# Side-chain replacements in a nanobody against an HTH dtxR-type domain-containing protein

The target is an HTH dtxR-type domain-containing protein from Bacillota.

Target sequence: MRTRESEEMYLETILLLKKKKGNVRSVDVVEELGYAKSSVSRAVNLLIQKGYVNMDRNGDLTLTASGEEKASSVFERHYYITRALIKIGADAALAEANACRIEHVVSDDMFELIKKFAACD

Starting nanobody, numbered sequentially along the chain: EVQLLESGGGEVQPGGSLRLSCAASGFDVDDRAMSWYRQAPGKQREWVSTIILLDFTLYAESVKGRFTISRDNAKNTLYLQMSSLRAEDTAVYYCATNENIPGRPFRSVDLYWGQGTLVTVKP

Predicted structure:
């Protein structure tokens, strides 16, 4: 559970950084997250081992197809969870902020139910 | 450090159009959720629209199909394109955001607000 949450946070961060910069290295991730360098290095190496991230000879990070898919799915979760919380009556700011809390920990099966509910007119 | 400045309000006839702008400083508009709210005289502030990362958009039912939220990252500006305006759209419109950035730990539900821009729809 916490391992998935951690992986998703790193993949989201790398995806967003790649949108803004031509080259993204582990130091950019350290700066963005404010975590210890050793923690970021271990996480990046694990994501490389799992096939979500590539690193070239210059330390430039890129997402693999599966890494990009995994990162993008978290943004989709954010959207549908926010939408569902608004539908049950939450103010949009409350909904969006709490979607940030929920999106990493909800099981896939529960998310599919949330998505179906949010999409129903 | 976070600053939001709305502009583009004014008087318009029913059925008319306006575009509101919200110039942001102290952060990038594409890093977090950005919202429009409005407050009519004597009413509570109500949510209008939100844009989140990857340009997913959400709208209140009362404005869906008539209003479009967007952003220009180069100008660091949020927009609300309003069309088919009605008398009930008369309000002060506010730009808002929070401190939460996707990929980072949750910070707060508190909002940062602009000072507002007045939209008046006249008969």
């Amino acid at each position: 559970m916490r391992t998935r949450e951690s992986e998703e946070m790193y993949l989201e961060t790398i995806l967003l950084l790649k949108k803004k910069k031509g080259n993204v290295r582990s130091v950019d991730v350290v700066e963005e997250l404010g975590y210890a360098k050793s923690s970021v290095s271990r996480a990046v190496n694990l994501l490389i081992q799992k096939g979500y991230v590539n690193m070239d000879r210059n330390g430039d990070l890129t997402l693999t197809a599966s890494g990009e898919e995994k990162a993008s799915s978290v943004f989709e979760r954010h959207y549908y969870i926010t939408r569902a919380l608004i539908k049950i009556g939450a103010d949009a700011a409350l909904a969006e902020a709490n979607a940030c809390r929920i999106e990493h920990v909800v099981s896939d099966d529960m998310f599919e139910l949330i998505k179906k509910f949010a999409a129903c007119d | 450090e976070v600053q939001l400045l709305e502009s583009g309000g004014g008087e318009v006839q029913p059925g008319g159009s306006l575009r509101l702008s919200c110039a942001a400083s102290g952060f990038d508009v594409d890093d977090r959720a950005m919202s429009w709210y409005r407050q009519a005289p004597g009413k509570q502030r109500e949510w209008v629209s939100t844009i989140i990362l990857l340009d997913f958009t959400l709208y209140a039912e009362s404005v869906k199909g008539r209003f479009t939220i967007s952003r220009d990252n180069a100008k660091n500006t949020l927009y609300l394109q309003m069309s088919s305006l009605r008398a009930e759209d008369t309000a002060v419109y506010y730009c808002a955001t929070n401190e939460n950035i996707p990929g980072r730990p949750f910070r707060s539900v508190d909002l940062y607000w602009g000072q507002g821009t007045l939209v008046t729809v006249k008969p």

Nothing here is measured in a laboratory: every structure is predicted, and every effect is judged from the modelled interface.

## The CDR3 loop and the CDR2 hydrophobic patch

It seems from the prediction that the R104->H variant binds about as strongly as the reference, meaning the best design so far. In the binder's CDR3, R104 forms a salt bridge with target E32 and a hydrogen bond to its backbone. Histidine gives up both and rests against target L33, so these polar contacts appear dispensable. The starting design remains the reference.

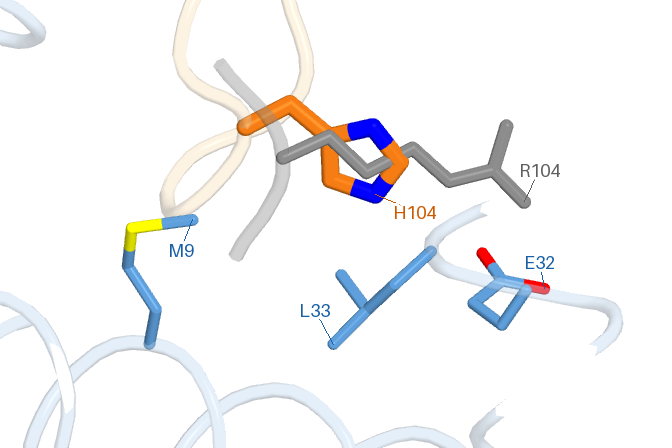
R104->H near target M9, E32 and L33, with the old side chain in gray, the new one in orange and target residues in blue. Throughout, dashed lines are the polar contacts of just the one model drawn; only those that persist from model to model count as bonds in the text.

All told, the F56->I variant is predicted to bind far more weakly. F56 in CDR2 lies against target F75 and Y79, whereas the isoleucine variant cannot be placed reliably on the target. A flat ring probably fits these aromatic neighbours in a way that a branched aliphatic chain cannot. F56 stays.

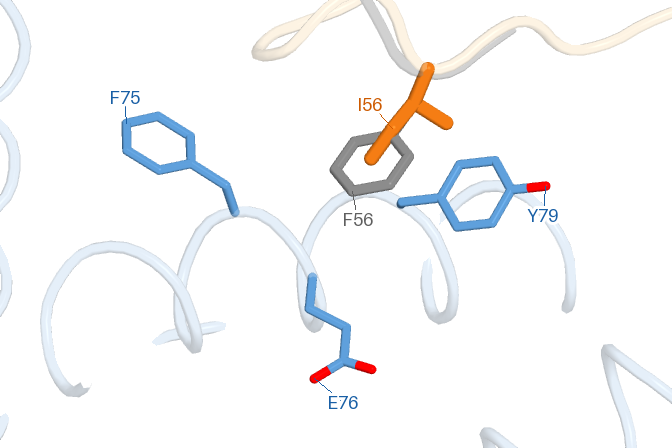
F56->I laid onto the reference pose, with target F75, E76 and Y79.

Predicted binding by the D28->T + F106->S variant resembles that of the reference. In CDR1, threonine loses the salt bridge from D28 to target K20 and finds no lasting partner. In CDR3, F106 packs against target A97 and R101; serine still touches A97 and makes a backbone hydrogen bond to R101. Neither original side chain looks essential, although opposing effects could cancel. The pair is not kept.

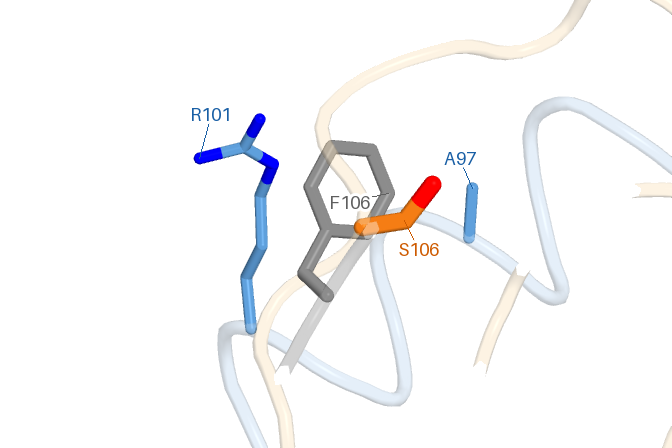
F106->S beside target A97 and R101.

For L58->V, the predicted effect on binding is strongly unfavorable. L58 in CDR2 nestles against target Y79, T82 and R83, and with valine no dependable complex emerges. Valine is also hydrophobic but is one carbon shorter, so it may fail to span this surface. The reference keeps leucine.

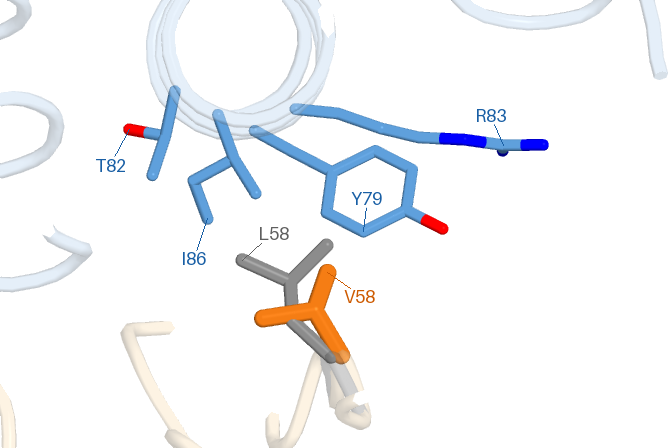
L58->V superimposed on the reference pose, with target Y79, T82, R83 and I86.

The L53->I + L54->I variant seems, as modelled, to bind far less strongly than the reference. Both CDR2 leucines touch target F75, and L53 also reaches target L16. The variant has no well-defined pose. Isoleucine matches leucine in size but branches closer to the backbone, which suggests that shape matters here as well as hydrophobicity. Either replacement could be responsible, and both are dropped.

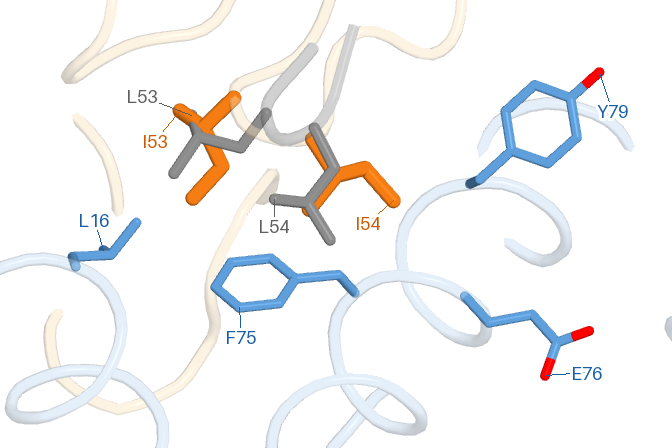
L53->I + L54->I laid onto the reference pose, with target L16, F75, E76 and Y79.

## Around target E96 and Y79

On balance, the A33->Y variant is expected to bind more weakly. The methyl group of A33 in CDR1 sits against target E96. With tyrosine the binder's placement becomes uncertain, plausibly because the space cannot hold a large ring. Alanine is retained.

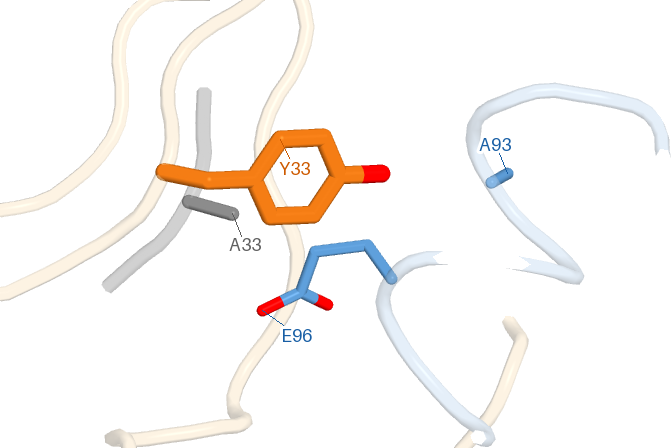
A33->Y with target A93 and E96.

Computed binding by the N98->S variant trails that of the reference. N98 in CDR3 hydrogen-bonds to target E96, while the serine variant yields no trustworthy complex. Serine can also donate a hydrogen bond, but may be too short to engage this part of the target. It is not adopted.

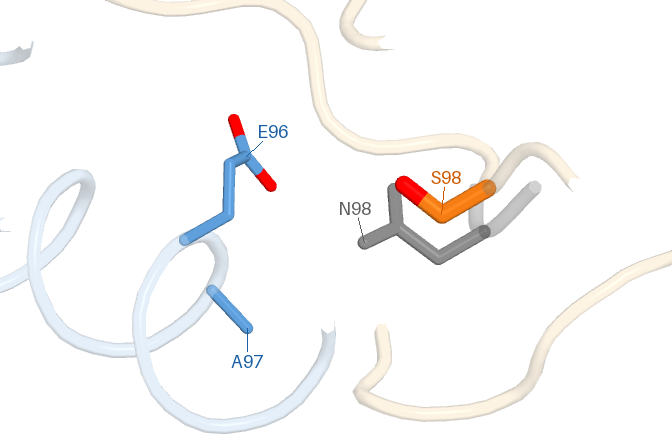
N98->S with target E96 and A97.

The replacement L58->T is predicted to be highly unfavorable for binding. Leucine's packing against target Y79, T82 and R83 again gives way to an unresolved pose. Threonine has roughly the shape of valine, with a hydroxyl in place of one methyl. Since both fare badly, their short, branched shape is a likelier cause than polarity alone. L58 stays.

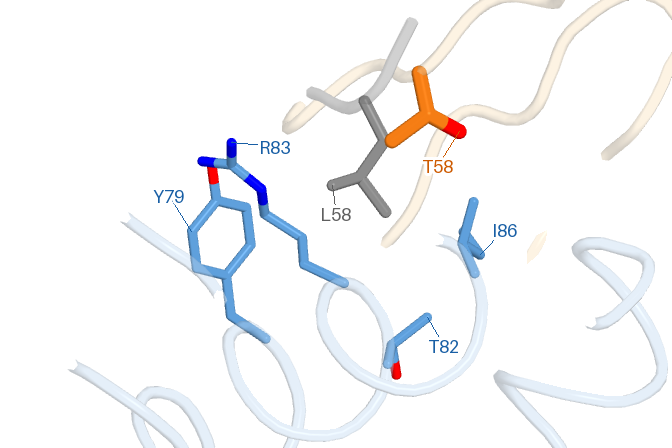
L58->T among target Y79, T82, R83 and I86.

## The target's N-terminal region

The T50->V + G103->N variant appears in the prediction to bind about as strongly as the reference. T50 in CDR2 only grazes target A92, and valine packs against it more fully. G103 in CDR3 skims target M9, E12, T13 and L33, whereas asparagine rests on M9 and hydrogen-bonds to target E12 and H104. Losses elsewhere may offset these gains, since binder N98 no longer bonds to target E96 and binder P102 leaves target F75. The reference is unchanged.

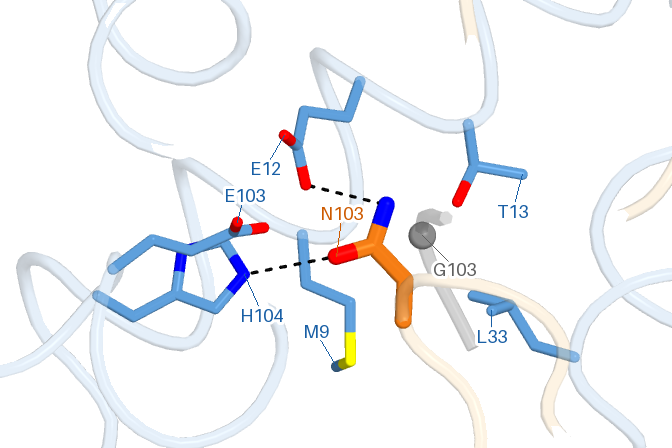
G103->N with target M9, E12, T13, L33, E103 and H104.

All told, the D31->Y variant shows little difference in predicted binding. D31 in CDR1 forms a salt bridge with target K20, and tyrosine instead lies against K20 and target L16. Lysine offers a hydrocarbon stem as well as a charged tip, so packing may substitute for charge pairing. The reference keeps D31.

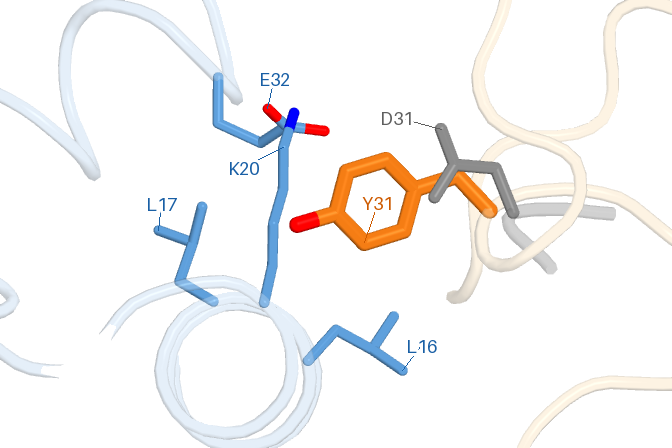
D31->Y near target L16, L17, K20 and E32.

Modelled binding by the F56->Y + G103->P variant falls far behind that of the reference. One replacement adds a hydroxyl to the ring facing target F75 and Y79. The other constrains the CDR3 backbone where glycine passes target M9, E12 and T13. Proline could distort the loop, but with no reliable pose and two simultaneous changes, this variant alone cannot identify the cause. The pair is set aside.

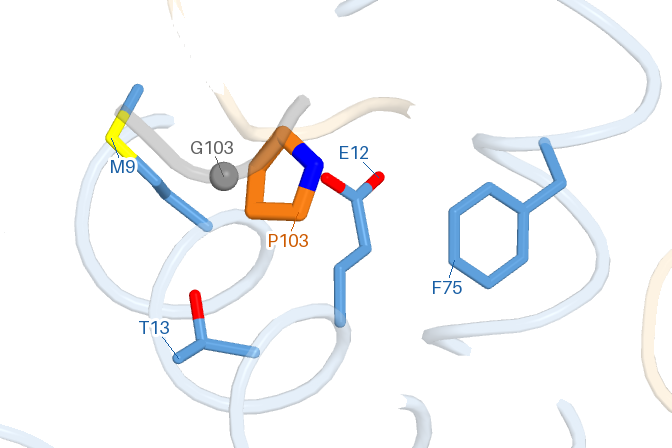
G103->P with target M9, E12, T13 and F75.

For G103->D, the computed effect on binding is strongly unfavorable. Glycine makes only glancing contacts, and aspartate leaves the complex poorly defined. The similarly sized asparagine is tolerated alongside T50->V, so bulk is an unlikely explanation. Repulsion between the new carboxylate and target E12 is more plausible. Glycine stays.

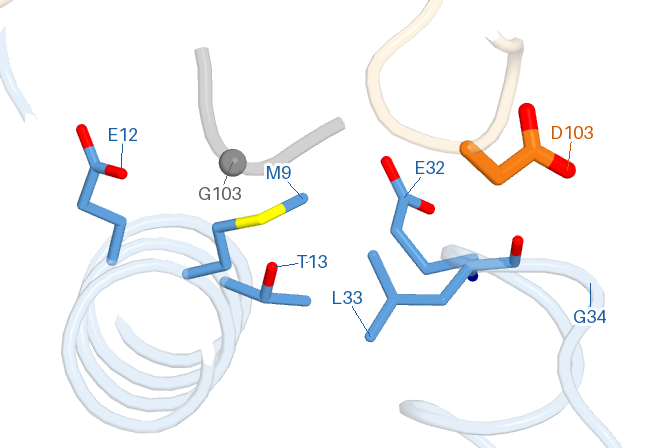
G103->D laid onto the reference pose, with target M9, E12, T13, E32, L33 and G34.

## Acidic and aromatic surfaces of the target

It seems from the model that the N98->R + F106->S variant binds more strongly than the reference. Arginine turns the hydrogen bond with target E96 into a salt bridge and lays its long chain against target A93 and A97. Serine keeps only a light touch on A97, where phenylalanine packs against both A97 and target R101. Elsewhere, binder P105 meets target C100, and binder R104 loses its salt bridge to target E32. The contacts point toward arginine as the source of the gain, but neither replacement is tested alone. This variant becomes the reference.

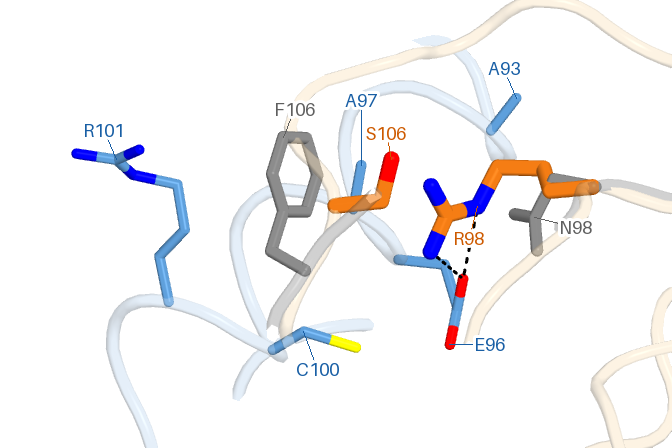
N98->R + F106->S with target A93, E96, A97, C100 and R101.

Overall, the L54->E + F56->I variant is predicted to bind much more weakly. In the new reference, binder L54 touches target K19 and F75, and binder F56 touches F75 and Y79. The variant settles into no credible pose. Although glutamate might pair with K19, it also brings a charge into a hydrophobic cluster. Because F56->I alone is already very damaging in the starting design, glutamate's share is unknown. Neither is kept.

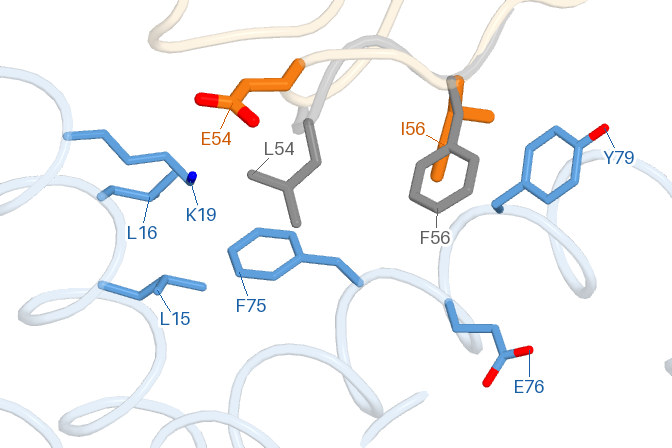
L54->E + F56->I superimposed on the reference pose, with target L15, L16, K19, F75, E76 and Y79.

Predicted binding by the I101->R variant surpasses that of the reference. I101 in CDR3 merely brushes target E32, whereas arginine forms a salt bridge with it. Binder R104 also gains a hydrogen bond to the backbone of target L33. A long, positive side chain probably suits this acidic neighbour better than a hydrophobic one does. The replacement joins the reference.

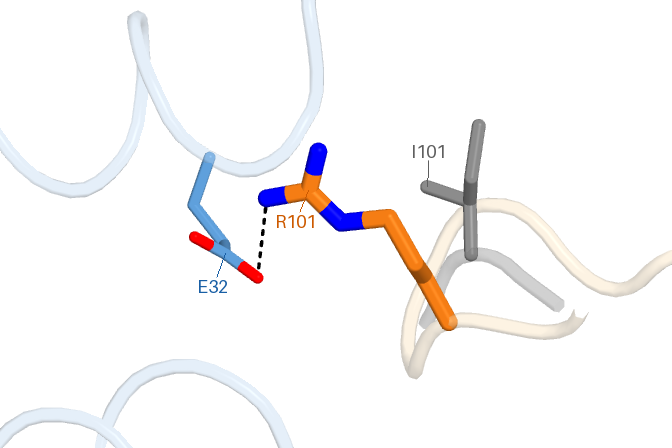
Binder I101->R beside target E32.

The replacement F56->Y is computed to be favorable for binding. Tyrosine lies against target F75, E76 and Y79, just as phenylalanine does in the current reference, so the contacts do not explain the gain. The result does fit a preference for an aromatic ring. It also casts suspicion on proline in the earlier F56->Y + G103->P pair, although the surrounding sequence now differs. Y56 is carried forward.

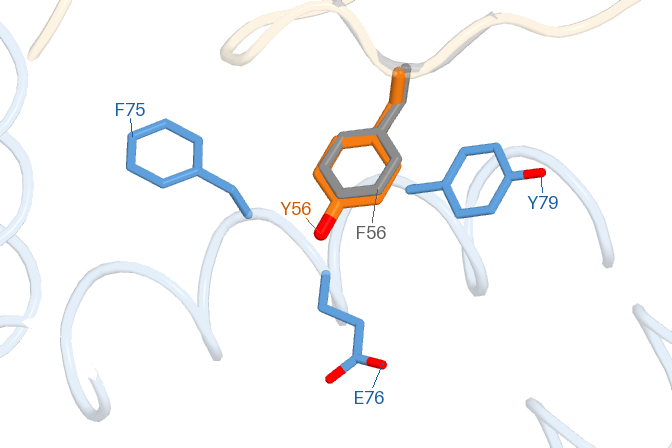
F56->Y with target F75, E76 and Y79.

## The helix bearing target E96 and C100

The P105->D variant seems, by prediction, to bind less strongly than the reference. P105 in CDR3 rests against target C100. Aspartate loses that contact and only just reaches target R101, forming no salt bridge despite the opposite charges. The cost may come from lost packing, from the loss of proline's restraint on the loop, or from both. Proline stays.

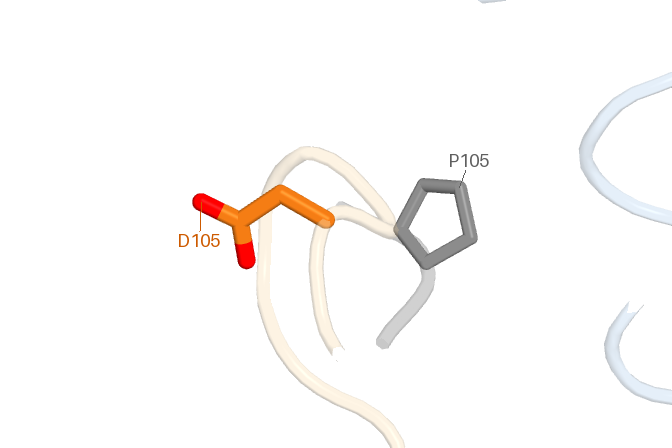
P105->D with the earlier binder laid onto the new pose and no target residue near enough to be drawn.

All told, the A33->I variant is expected to bind more weakly. Isoleucine touches target E96 as alanine does, but binder R98 stops packing against E96 and leans on target A93 instead. Together with A33->Y, this suggests that extra bulk at position 33 crowds the region around E96. Alanine is retained.

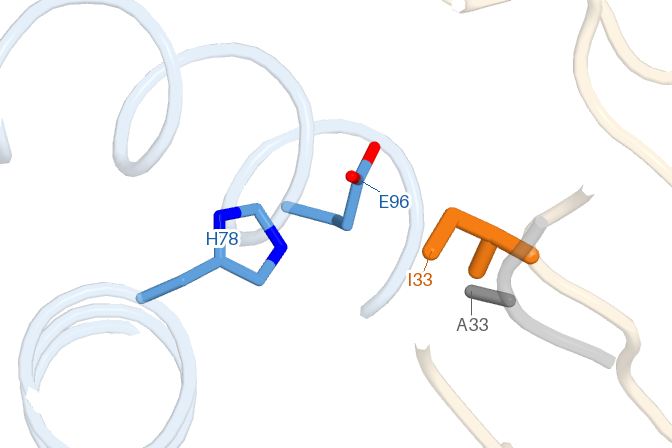
A33->I with target H78 and E96.

## The complete interface

The best design of the series carries F56->Y + N98->R + I101->R + F106->S. Its interface is modelled with confidence, and it is predicted to bind far more strongly than the starting nanobody.

Final sequence: EVQLLESGGGEVQPGGSLRLSCAASGFDVDDRAMSWYRQAPGKQREWVSTIILLDYTLYAESVKGRFTISRDNAKNTLYLQMSSLRAEDTAVYYCATRENRPGRPSRSVDLYWGQGTLVTVKP

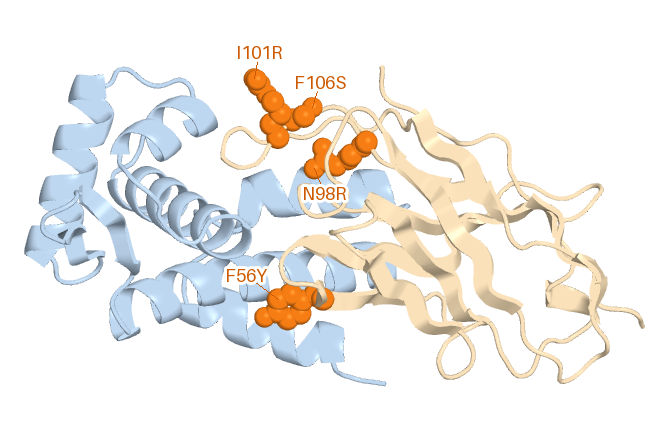
The whole final complex, with the target in pale blue, the binder in pale orange and side chains that differ from the start as orange spheres.

Against this target, the predictions favor a closely fitted hydrophobic CDR2. Binder I52, L53, L54, Y56 and L58 cover the target helix from F75 to R83, with framework W47 alongside on target I86 and A92. Position 56 does best with an aromatic ring, preferably tyrosine, and position 58 with the reach of leucine. The leucine pair at 53 and 54 is best left intact.

In CDR3, the predictions favor long, positive side chains near the target's glutamates. Binder R98, introduced together with S106, pairs with target E96. Arginine is also preferred at binder position 101, although its salt bridge to target E32 does not appear in the final model. Binder position 33 is best kept small, and position 105 does better with proline than with aspartate. Binder positions 28, 31, 50, 104 and 106 tolerate the replacements tried.

The changes to avoid, by these predictions, are side chains branched near the backbone in the CDR2 patch, bulk at position 33, a short serine at 98, aspartate at 103 or 105, and probably proline at 103.